Antibody Fv variants against Alba

The target was Alba, a DNA/RNA-binding protein from Metallosphaera sedula.

Target sequence: MILARVTDTGIECTINRFIFQSRFMNVVKVLMERGNQFVVSRNKPIEEQVLDIISSFNQGIKDVELKGYGREIDRTVDVYNVLKEKLGDGVVLVDVSIGSEFKDKRRVSYLLFRLRKSF

Starting Fv, numbered sequentially along its heavy (H:) and light (L:) chains: VH: EVQLVESGGGLVKPGGSLRLSCAASGFTFSDYQMHWVRQAPGKGLEWVSSIFDSSSLKYYADSVKGRFTISRDNSGNSLFLQMNSLRVEDTAVYYCAREDLFPGLRRGGVAPFNWGQGTLVTVSS VL: QSVLTQTPSASGTPGQRVTISCSGSRSIIGNNQIYWFQQFPGAAPQLLIYRTDERPSGVPARFSGSKSDTSASLAISGLRSEDEAHYYCAAYEINNKRWVFGGGTKVTVL

Predicted structure:
């Protein structure tokens, strides 16, 4: 069985496809974990979330998403306002998006800022 | 000219306490993140603690959490490190450091990371 | 154990190129900018390179930095006797809110 079957190639192709898909998903996970998107958390001070964005800019990241869901939408604006106060023209608000997503079988509203380092 | 001058080091027994100070001048102190970095005799550099410009964000190395407290007095241009429950392995030169988180917004044209000259803490029986 | 690993020593003759390496994981080196500090005997450290390859005012152009995903390098071209010092790499880990230093490399001019 092992191989011959269907195999073909088939089995090795299946194994290769699984390995490729697994490696692809790991690469996507690593890129997302580098913090290009910051989801606003009620468990962190506003100032710490601002520091994380500034530190990302200093680490060479030029474009950042700042996103808040539901009850965190007002804090998302607060994070942006403090960030803009500190950076002034050093940060550009490229886009603002509003919408909703399904999370845990519920429709949840969101606010998304797209921000660009300009210093 | 950026100046950072540390003081408060000395000889102390294990279990004792010391309070380090860092006097800052030549820049708008409240705009900068401040750090303590230490160097044991003959050893490398080890980050100890950081405080953000707002005083509310404080971070510590695992080796000092619960024993050391960083603080700042922005009106007095001073950074502090309260060191309690001192151990022999805390023996080091302690440096005060200033970090500019916005290098490129031209905040005075100085290097984005500046060091004081250090103060020696010796923990010994 | 050090998150950033440096060879403990390097040497060269005047005029030669010396390269100092700093090794670590992708999460510390690949994802972060690398800083280099120079420390002369008995003196405080001084910033030599920031954001991997940028020199502050006053640092000679013979010092240059670069990195890959798991390694960072400081190169000293045209080595001079006054370059004899300890050199430390460092990075700020955003997720852990901490600075991490390498163990240091002593550069000797022969």
């Amino acid at each position: 069985m092992i191989l011959a079957r269907v195999t073909d190639t088939g089995i090795e192709c299946t194994i290769n496809r699984f390995i490729f898909q697994s490696r692809f998903m790991n690469v996507v996970k690593v890129l997302m974990e580098r913090g290009n998107q910051f989801v606003v958390s009620r468990n962190k001070p506003i100032e710490e979330q601002v520091l994380d964005i500034i530190s990302s800019f200093n680490q060479g990241i030029k474009d950042v998403e700042l996103k808040g869901y539901g009850r965190e939408i007002d804090r998302t604006v607060d994070v942006y306002n403090v960030l803009k106060e500190k950076l002034g023209d050093g940060v550009v608000l490229v886009d603002v998006s509003i919408g909703s997503e399904f999370k845990d079988k519920r429709r949840v509203s969101y606010l998304l800022f797209r921000l660009r380092k300009s210093f | 000219e950026v100046q950072l001058v540390e003081s408060g080091g000395g000889l102390v027994k294990p279990g004792g306490s010391l309070r380090l100070s860092c006097a800052a001048s030549g820049f708008t102190f409240s705009d900068y993140q401040m750090h303590w970095v230490r160097q044991a005799p003959g050893k490398g550099l080890e980050w100890v603690s950081s405080i953000f410009d707002s005083s509310s964000l404080k971070y510590y190395a695992d080796s000092v959490k619960g024993r050391f407290t960083i603080s700042r007095d922005n009106s007095g241009n001073s950074l502090f490190l309260q060191m309690n429950s001192l151990r022999v392995e805390d023996t080091a030169v302690y440096y005060c450091a200033r970090e500019d988180l916005f290098p490129g917004l031209r905040r005075g044209g100085v290097a984005p990371f500046n060091w004081g000259q250090g103060t020696l803490v010796t923990v010994s029986s | 154990q050090s998150v950033l690993t440096q060879t403990p020593s390097a040497s060269g003759t005047p005029g030669q190129r010396v390269t100092i390496s700093c090794s670590g994981s992708r999460s510390i080196i690949g994802n972060n900018q690398i800083y280099w500090f120079q420390q002369f005997p008995g003196a405080a450290p001084q910033l030599l390179i920031y954001r991997t390859d940028e020199r502050p005012s006053g640092v000679p152009a013979r010092f240059s930095g670069s990195k890959s995903d798991t390694s960072a390098s400081l190169a000293i071209s045209g080595l001079r006797s006054e370059d004899e010092a300890h050199y430390y790499c460092a990075a700020y880990e955003i997720n852990n809110k901490r600075w991490v230093f390498g163990g240091g490399t002593k550069v000797t001019v022969l």

All structures and changes in binding described here were predicted by computation, and none was measured.

The first variant, H:Pro112→Tyr, ranked level with the starting design and was not kept. Neither side chain at this CDR-H3 position held a steady contact with the target, and a new contact between H:Phe102 and target Lys86 brought no evident benefit.

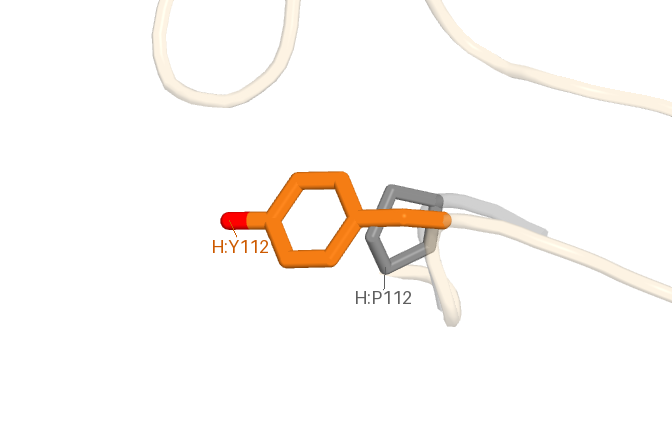
H:Pro112→Tyr, with the old side chain gray and the new one orange; target residues, blue in close-ups, are too distant to appear here. In every panel, a dashed line is a polar contact in that particular model; the discussion ignores those that don't recur across predictions.

With H:Phe52→Ile/L:Gly30→Asp/L:Arg51→Asn, the modelled interaction got weaker. In CDR-H2, H:Phe52 had rested against target Leu51, whereas isoleucine met Glu47, a poorer partner for a nonpolar group. In CDR-L2, asparagine removed a positive charge near target Lys117 but only grazed Asn58. Neither residue at L:30 engaged the target. Lost hydrophobic packing is a plausible cause, though no replacement was isolated.

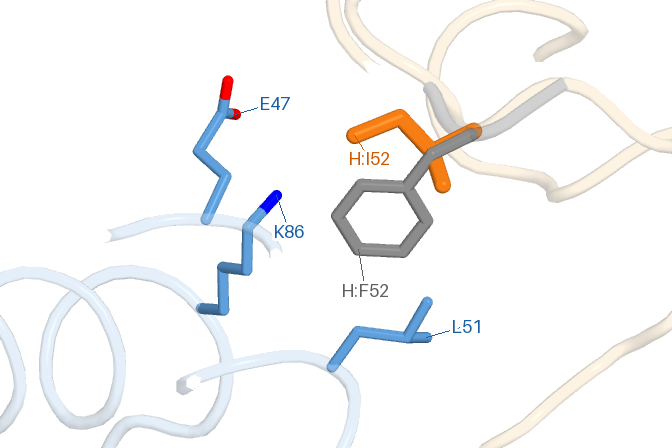
H:Phe52→Ile beside target Glu47, Leu51 and Lys86.

H:Gly104→Ile, in CDR-H3, ranked lower than the starting design. Glycine had brushed target Phe119, and isoleucine touched Gly90 just as lightly, so the contacts explain little. The loop may need glycine's backbone freedom.

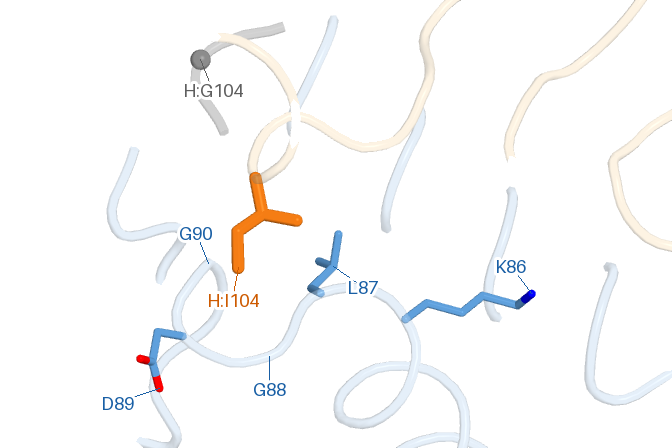
H:Gly104→Ile near target Lys86 through Gly90, with the old binder laid onto the new pose.

H:Leu101→Glu was predicted to destabilize the complex greatly. This CDR-H3 leucine had hydrogen-bonded through its backbone to target Asn58, and the variant could not be placed reliably. Glutamate offers the same backbone, so the cost probably came from putting a charge near target Leu51 and Ile54.

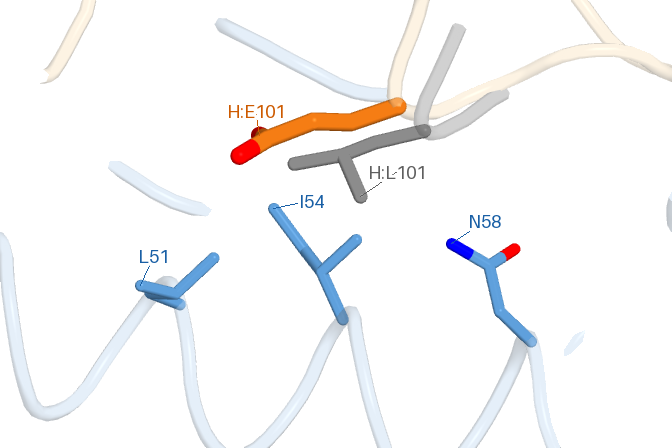
H:Leu101→Glu with target Leu51, Ile54 and Asn58.

L:Ile94→Gln left the ranking about the same and was not adopted. In CDR-L3, isoleucine had lain against target Asp52, Ser55, Ser56 and Gln59. Glutamine still packed against Ser55 and formed hydrogen bonds to Ser56 and the Asp52 backbone, apparently an even trade on this polar stretch of helix.

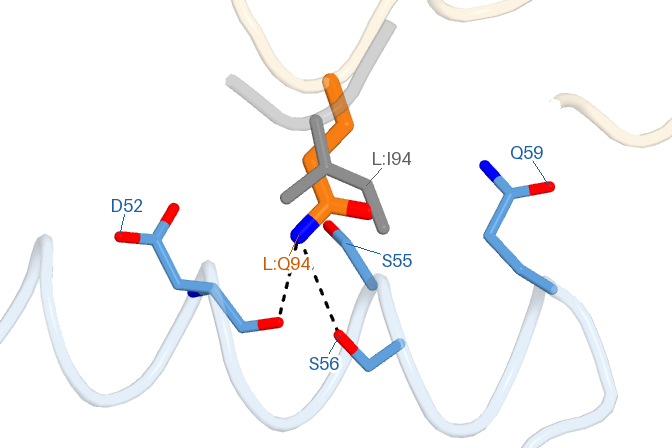
L:Ile94→Gln against target Asp52, Ser55, Ser56 and Gln59.

The variant H:Leu105→Phe/L:Gln33→Tyr/L:Tyr92→Gln ranked far lower. H:Leu105 had covered target Leu87 and Phe119, both light-chain residues had hydrogen-bonded to target Gln59, and L:Tyr92 had also leaned on Ser55. No dependable pose emerged, leaving open whether the new rings crowded the interface or the lost tyrosine mattered more.

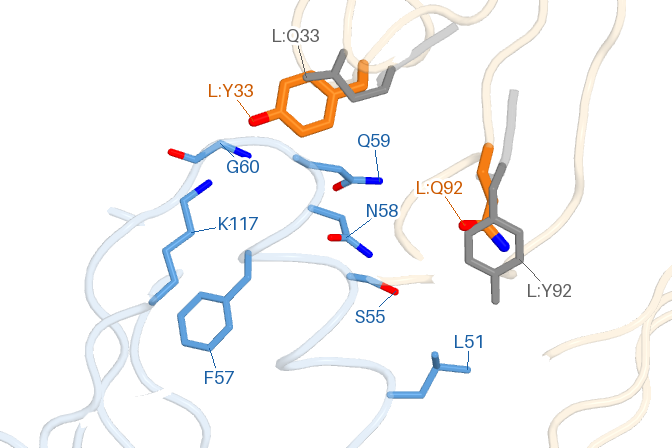
L:Gln33→Tyr/L:Tyr92→Gln near target Ser55, Asn58, Gln59 and Gly60.

The modelled interaction became much weaker with H:Asp53→Lys. The CDR-H2 aspartate had formed a salt bridge with target Lys86. The variant's placement was uncertain, but repulsion between the two lysines is a likely explanation.

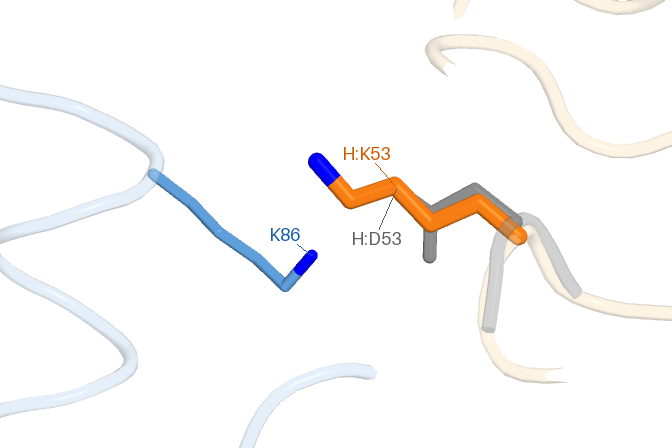
H:Asp53→Lys and target Lys86, with the variant laid onto the earlier design's pose.

H:Asp53→Leu ranked alongside the starting design, which remained the best design so far. Leucine gave up the salt bridge but packed against target Lys86, as did H:Phe102. H:Phe52 gained contact with target Glu47 and H:Leu101 with Leu51, while L:Ile94 lost Asp52. Packing could apparently stand in for the salt bridge, suggesting that lysine's penalty came mainly from its charge.

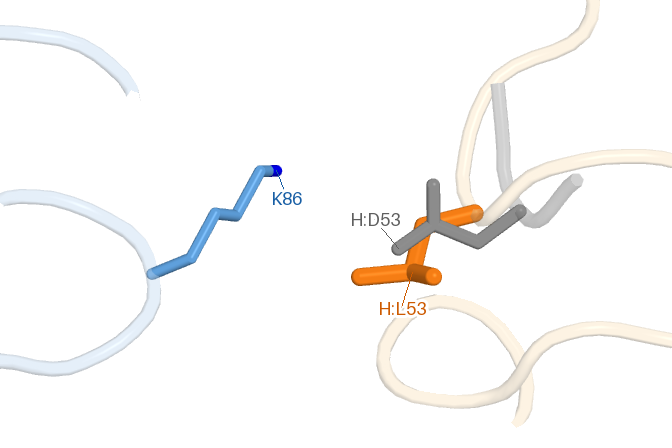
H:Asp53→Leu next to target Lys86.

Together, H:Asp53→Tyr/H:Phe102→Tyr/L:Tyr92→Ser were predicted to destabilize the complex. H:Tyr53 replaced the salt bridge with packing against target Lys86, and H:Tyr102 retained the contacts with Ile54 and Leu87. The small L:Ser92 lost hold of target Ser55 and Gln59. The H:Tyr59 hydrogen bond to target Glu48 and the L:Ile94 contact with Asp52 also disappeared. Removing the L:92 ring may have contributed, but its effect cannot be separated from the others.

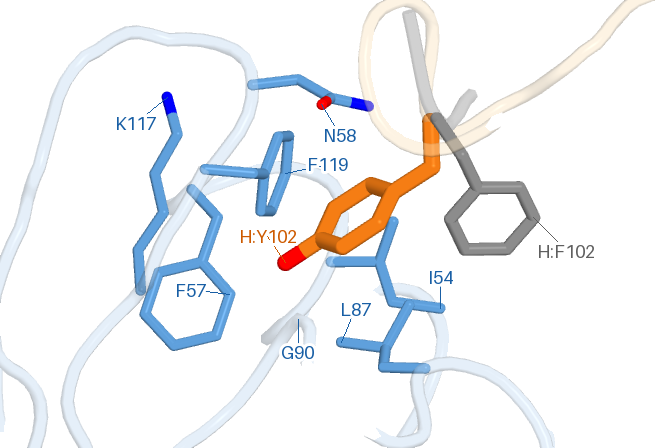
H:Phe102→Tyr among target Ile54, Phe57, Leu87 and Phe119.

L:Gln33→Ala, in CDR-L1, ranked higher and became the best design so far. Alanine gave up glutamine's hydrogen bond to the backbone of target Gln59, but kept its own backbone bond and packing with that residue. L:Arg51 now also lay against Gln59. Target Asn58 gained a hydrogen bond with L:Tyr35, and its bond to the H:Leu101 backbone gave way to packing. The smaller side chain may have let its neighbours settle around the end of the target helix.

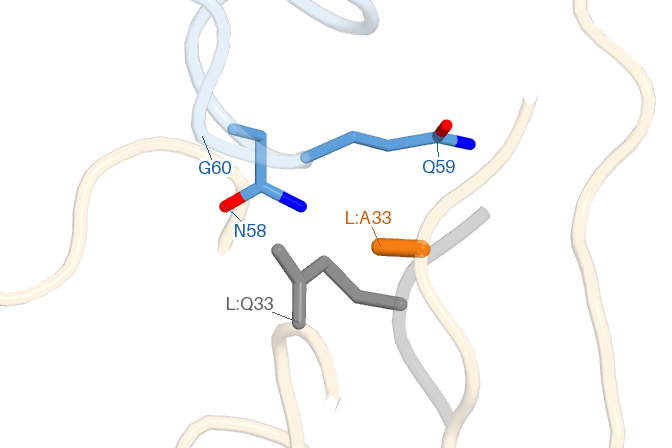
L:Gln33→Ala beside target Asn58, Gln59 and Gly60.

On that background, H:Arg106→Tyr made no appreciable difference to the ranking and was dropped. The CDR-H3 arginine had no steady partner, and tyrosine only skimmed target Asp89, consistent with a position at the rim of the interface.

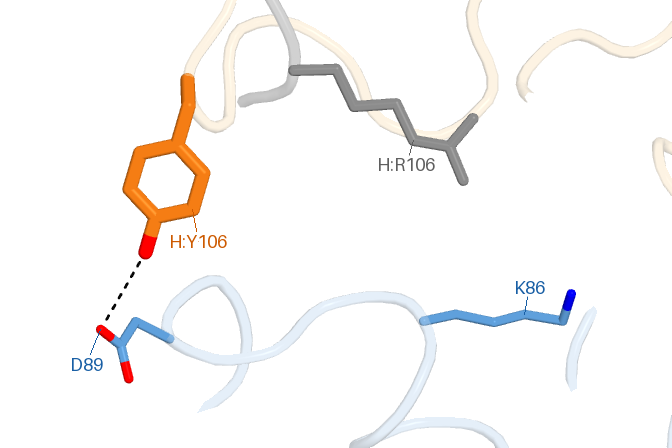
H:Arg106→Tyr near target Lys86 and Asp89.

H:Gln33→Tyr/H:Pro112→Tyr/L:Asp53→Asn was predicted to stabilize the complex, and all three replacements joined L:Ala33 in the best design so far. In CDR-H1, glutamine had scarcely reached target Leu51, whereas tyrosine packed against it. H:112 and L:53 had no steady target contact before or after. Elsewhere, H:Phe52 lost a contact with target Lys86, and L:Tyr35 its hydrogen bond to Asn58. An aromatic ring covering leucine is an appealing explanation, especially as H:Pro112→Tyr alone had been neutral earlier, but H:Gln33→Tyr was not tested by itself.

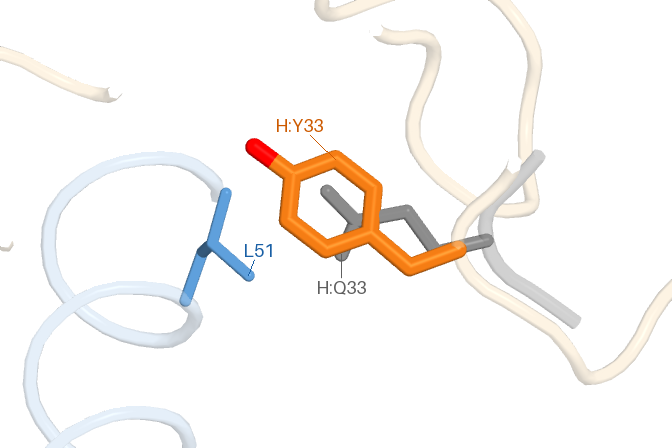
H:Gln33→Tyr with target Leu51.

H:Leu57→Asn/H:Tyr59→Val/L:Ile94→Lys ranked far lower than the best design so far. H:Leu57 had lain across target Glu47, Glu48 and Leu51, H:Tyr59 had hydrogen-bonded to Glu48 and packed against it and Leu51, and L:Ile94 had followed the helix from Asp52 to Gln59. The variant gave no trustworthy pose, perhaps because so much packing surface changed at once.

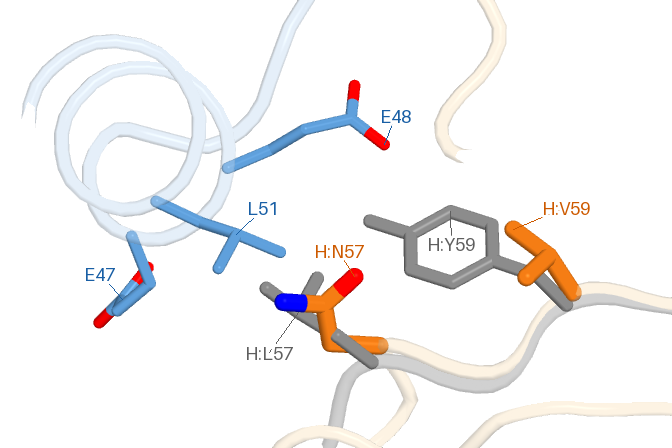
H:Leu57→Asn/H:Tyr59→Val near target Glu47, Glu48 and Leu51, with the variant laid onto the earlier design's pose.

With H:Tyr59→Ile/L:Ala33→Gly/L:Arg51→Val, the modelled interaction got much weaker. Isoleucine lacks the hydroxyl that H:Tyr59 could offer target Glu48, and glycine has no side chain to set against Gln59. L:Arg51, despite the nearby target Lys117, had packed against Gln59 and hydrogen-bonded to the Asn58 backbone. Any of these changes could have mattered, as the new pose was too uncertain to interpret.

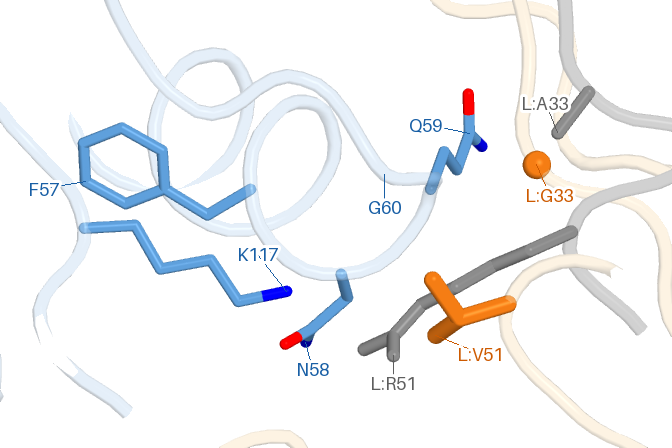
L:Ala33→Gly/L:Arg51→Val near target Asn58, Gln59 and Lys117.

A large destabilization was predicted for H:Asp53→Asn/H:Leu57→Phe/L:Tyr92→Asn. These replacements removed the charge facing target Lys86, enlarged the side chain over Glu47, Glu48 and Leu51, and took away the ring on Ser55. No reliable arrangement of the complex was found, and none of the three can be singled out.

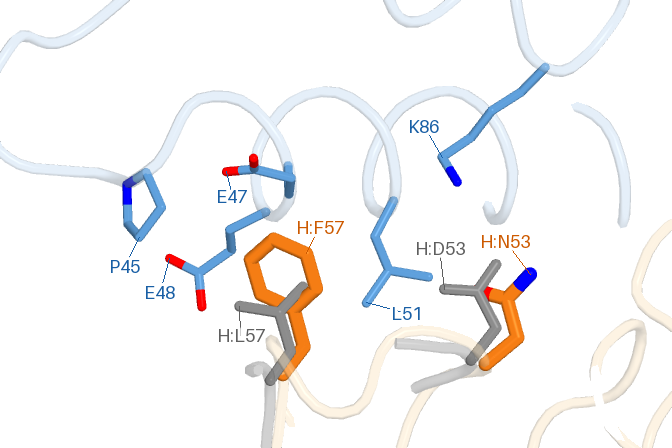
H:Asp53→Asn/H:Leu57→Phe near target Glu47, Glu48, Leu51 and Lys86, with the variant laid onto the earlier design's pose.

L:Asn32→His/L:Ala33→Ser/L:Ile94→Ala ranked much lower. Histidine met target Gln59 more fully than asparagine had, but serine lost the backbone bond to Gln59 and only brushed that region, while L:Ala94 kept just faint contacts with Asp52 and Gln59. H:Tyr59 stopped packing against target Glu48, and Asn58 lost its packing with H:Leu101 and its bond to L:Arg51. A new salt bridge from L:Lys97 to target Glu48 apparently could not offset this general loosening.

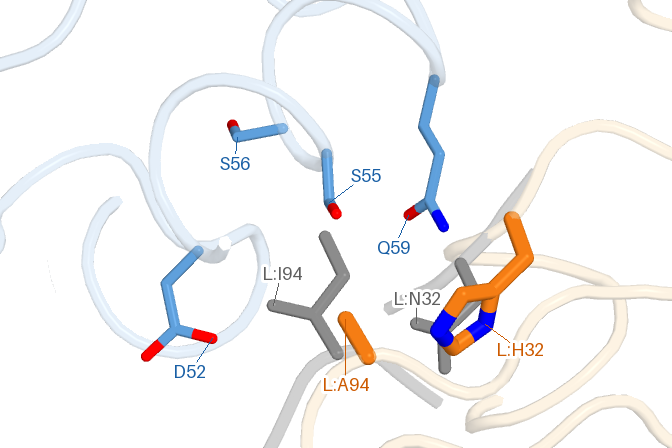
L:Asn32→His/L:Ile94→Ala with target Asp52, Ser55, Ser56 and Gln59.

The best design overall carried H:Gln33→Tyr/H:Pro112→Tyr/L:Gln33→Ala/L:Asp53→Asn. It ranked far higher than the start, and its interface was predicted with moderate confidence.

Final sequence: VH: EVQLVESGGGLVKPGGSLRLSCAASGFTFSDYYMHWVRQAPGKGLEWVSSIFDSSSLKYYADSVKGRFTISRDNSGNSLFLQMNSLRVEDTAVYYCAREDLFPGLRRGGVAYFNWGQGTLVTVSS VL: QSVLTQTPSASGTPGQRVTISCSGSRSIIGNNAIYWFQQFPGAAPQLLIYRTNERPSGVPARFSGSKSDTSASLAISGLRSEDEAHYYCAAYEINNKRWVFGGGTKVTVL

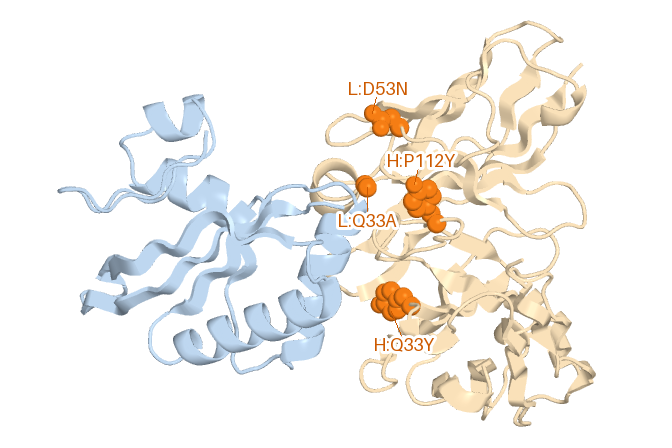
The final complex, with the target pale blue, the binder pale orange and the side chains that differ from the start as orange spheres.

Against Alba, the predictions favor nonpolar and aromatic cover of the helix from Glu47 to Gln59 and the patch beside it. H:Tyr33, H:Phe52, H:Leu57 and H:Tyr59 surrounded target Leu51, while H:Leu101, H:Phe102 and H:Leu105 covered Ile54, Leu87 and Phe119. L:Tyr92 and L:Ile94 lay over target Ser55, with glutamine serving about equally at L:94. Beside target Gln59, a small alanine was preferred to glutamine at L:33. Polar partners completed the site: H:Tyr59 for target Glu48, L:Lys97 for Asp52, H:Glu99 and L:Arg51 for Asn58, and H:Asp53 for Lys86, where leucine was also tolerated.

The predictions argue against a positive charge at H:53, a negative charge at H:101 and a bulky branched residue in place of H:Gly104. They also disfavor shrinking H:Phe52, H:Tyr59, L:Arg51 or L:Tyr92, although that evidence comes only from combined replacements.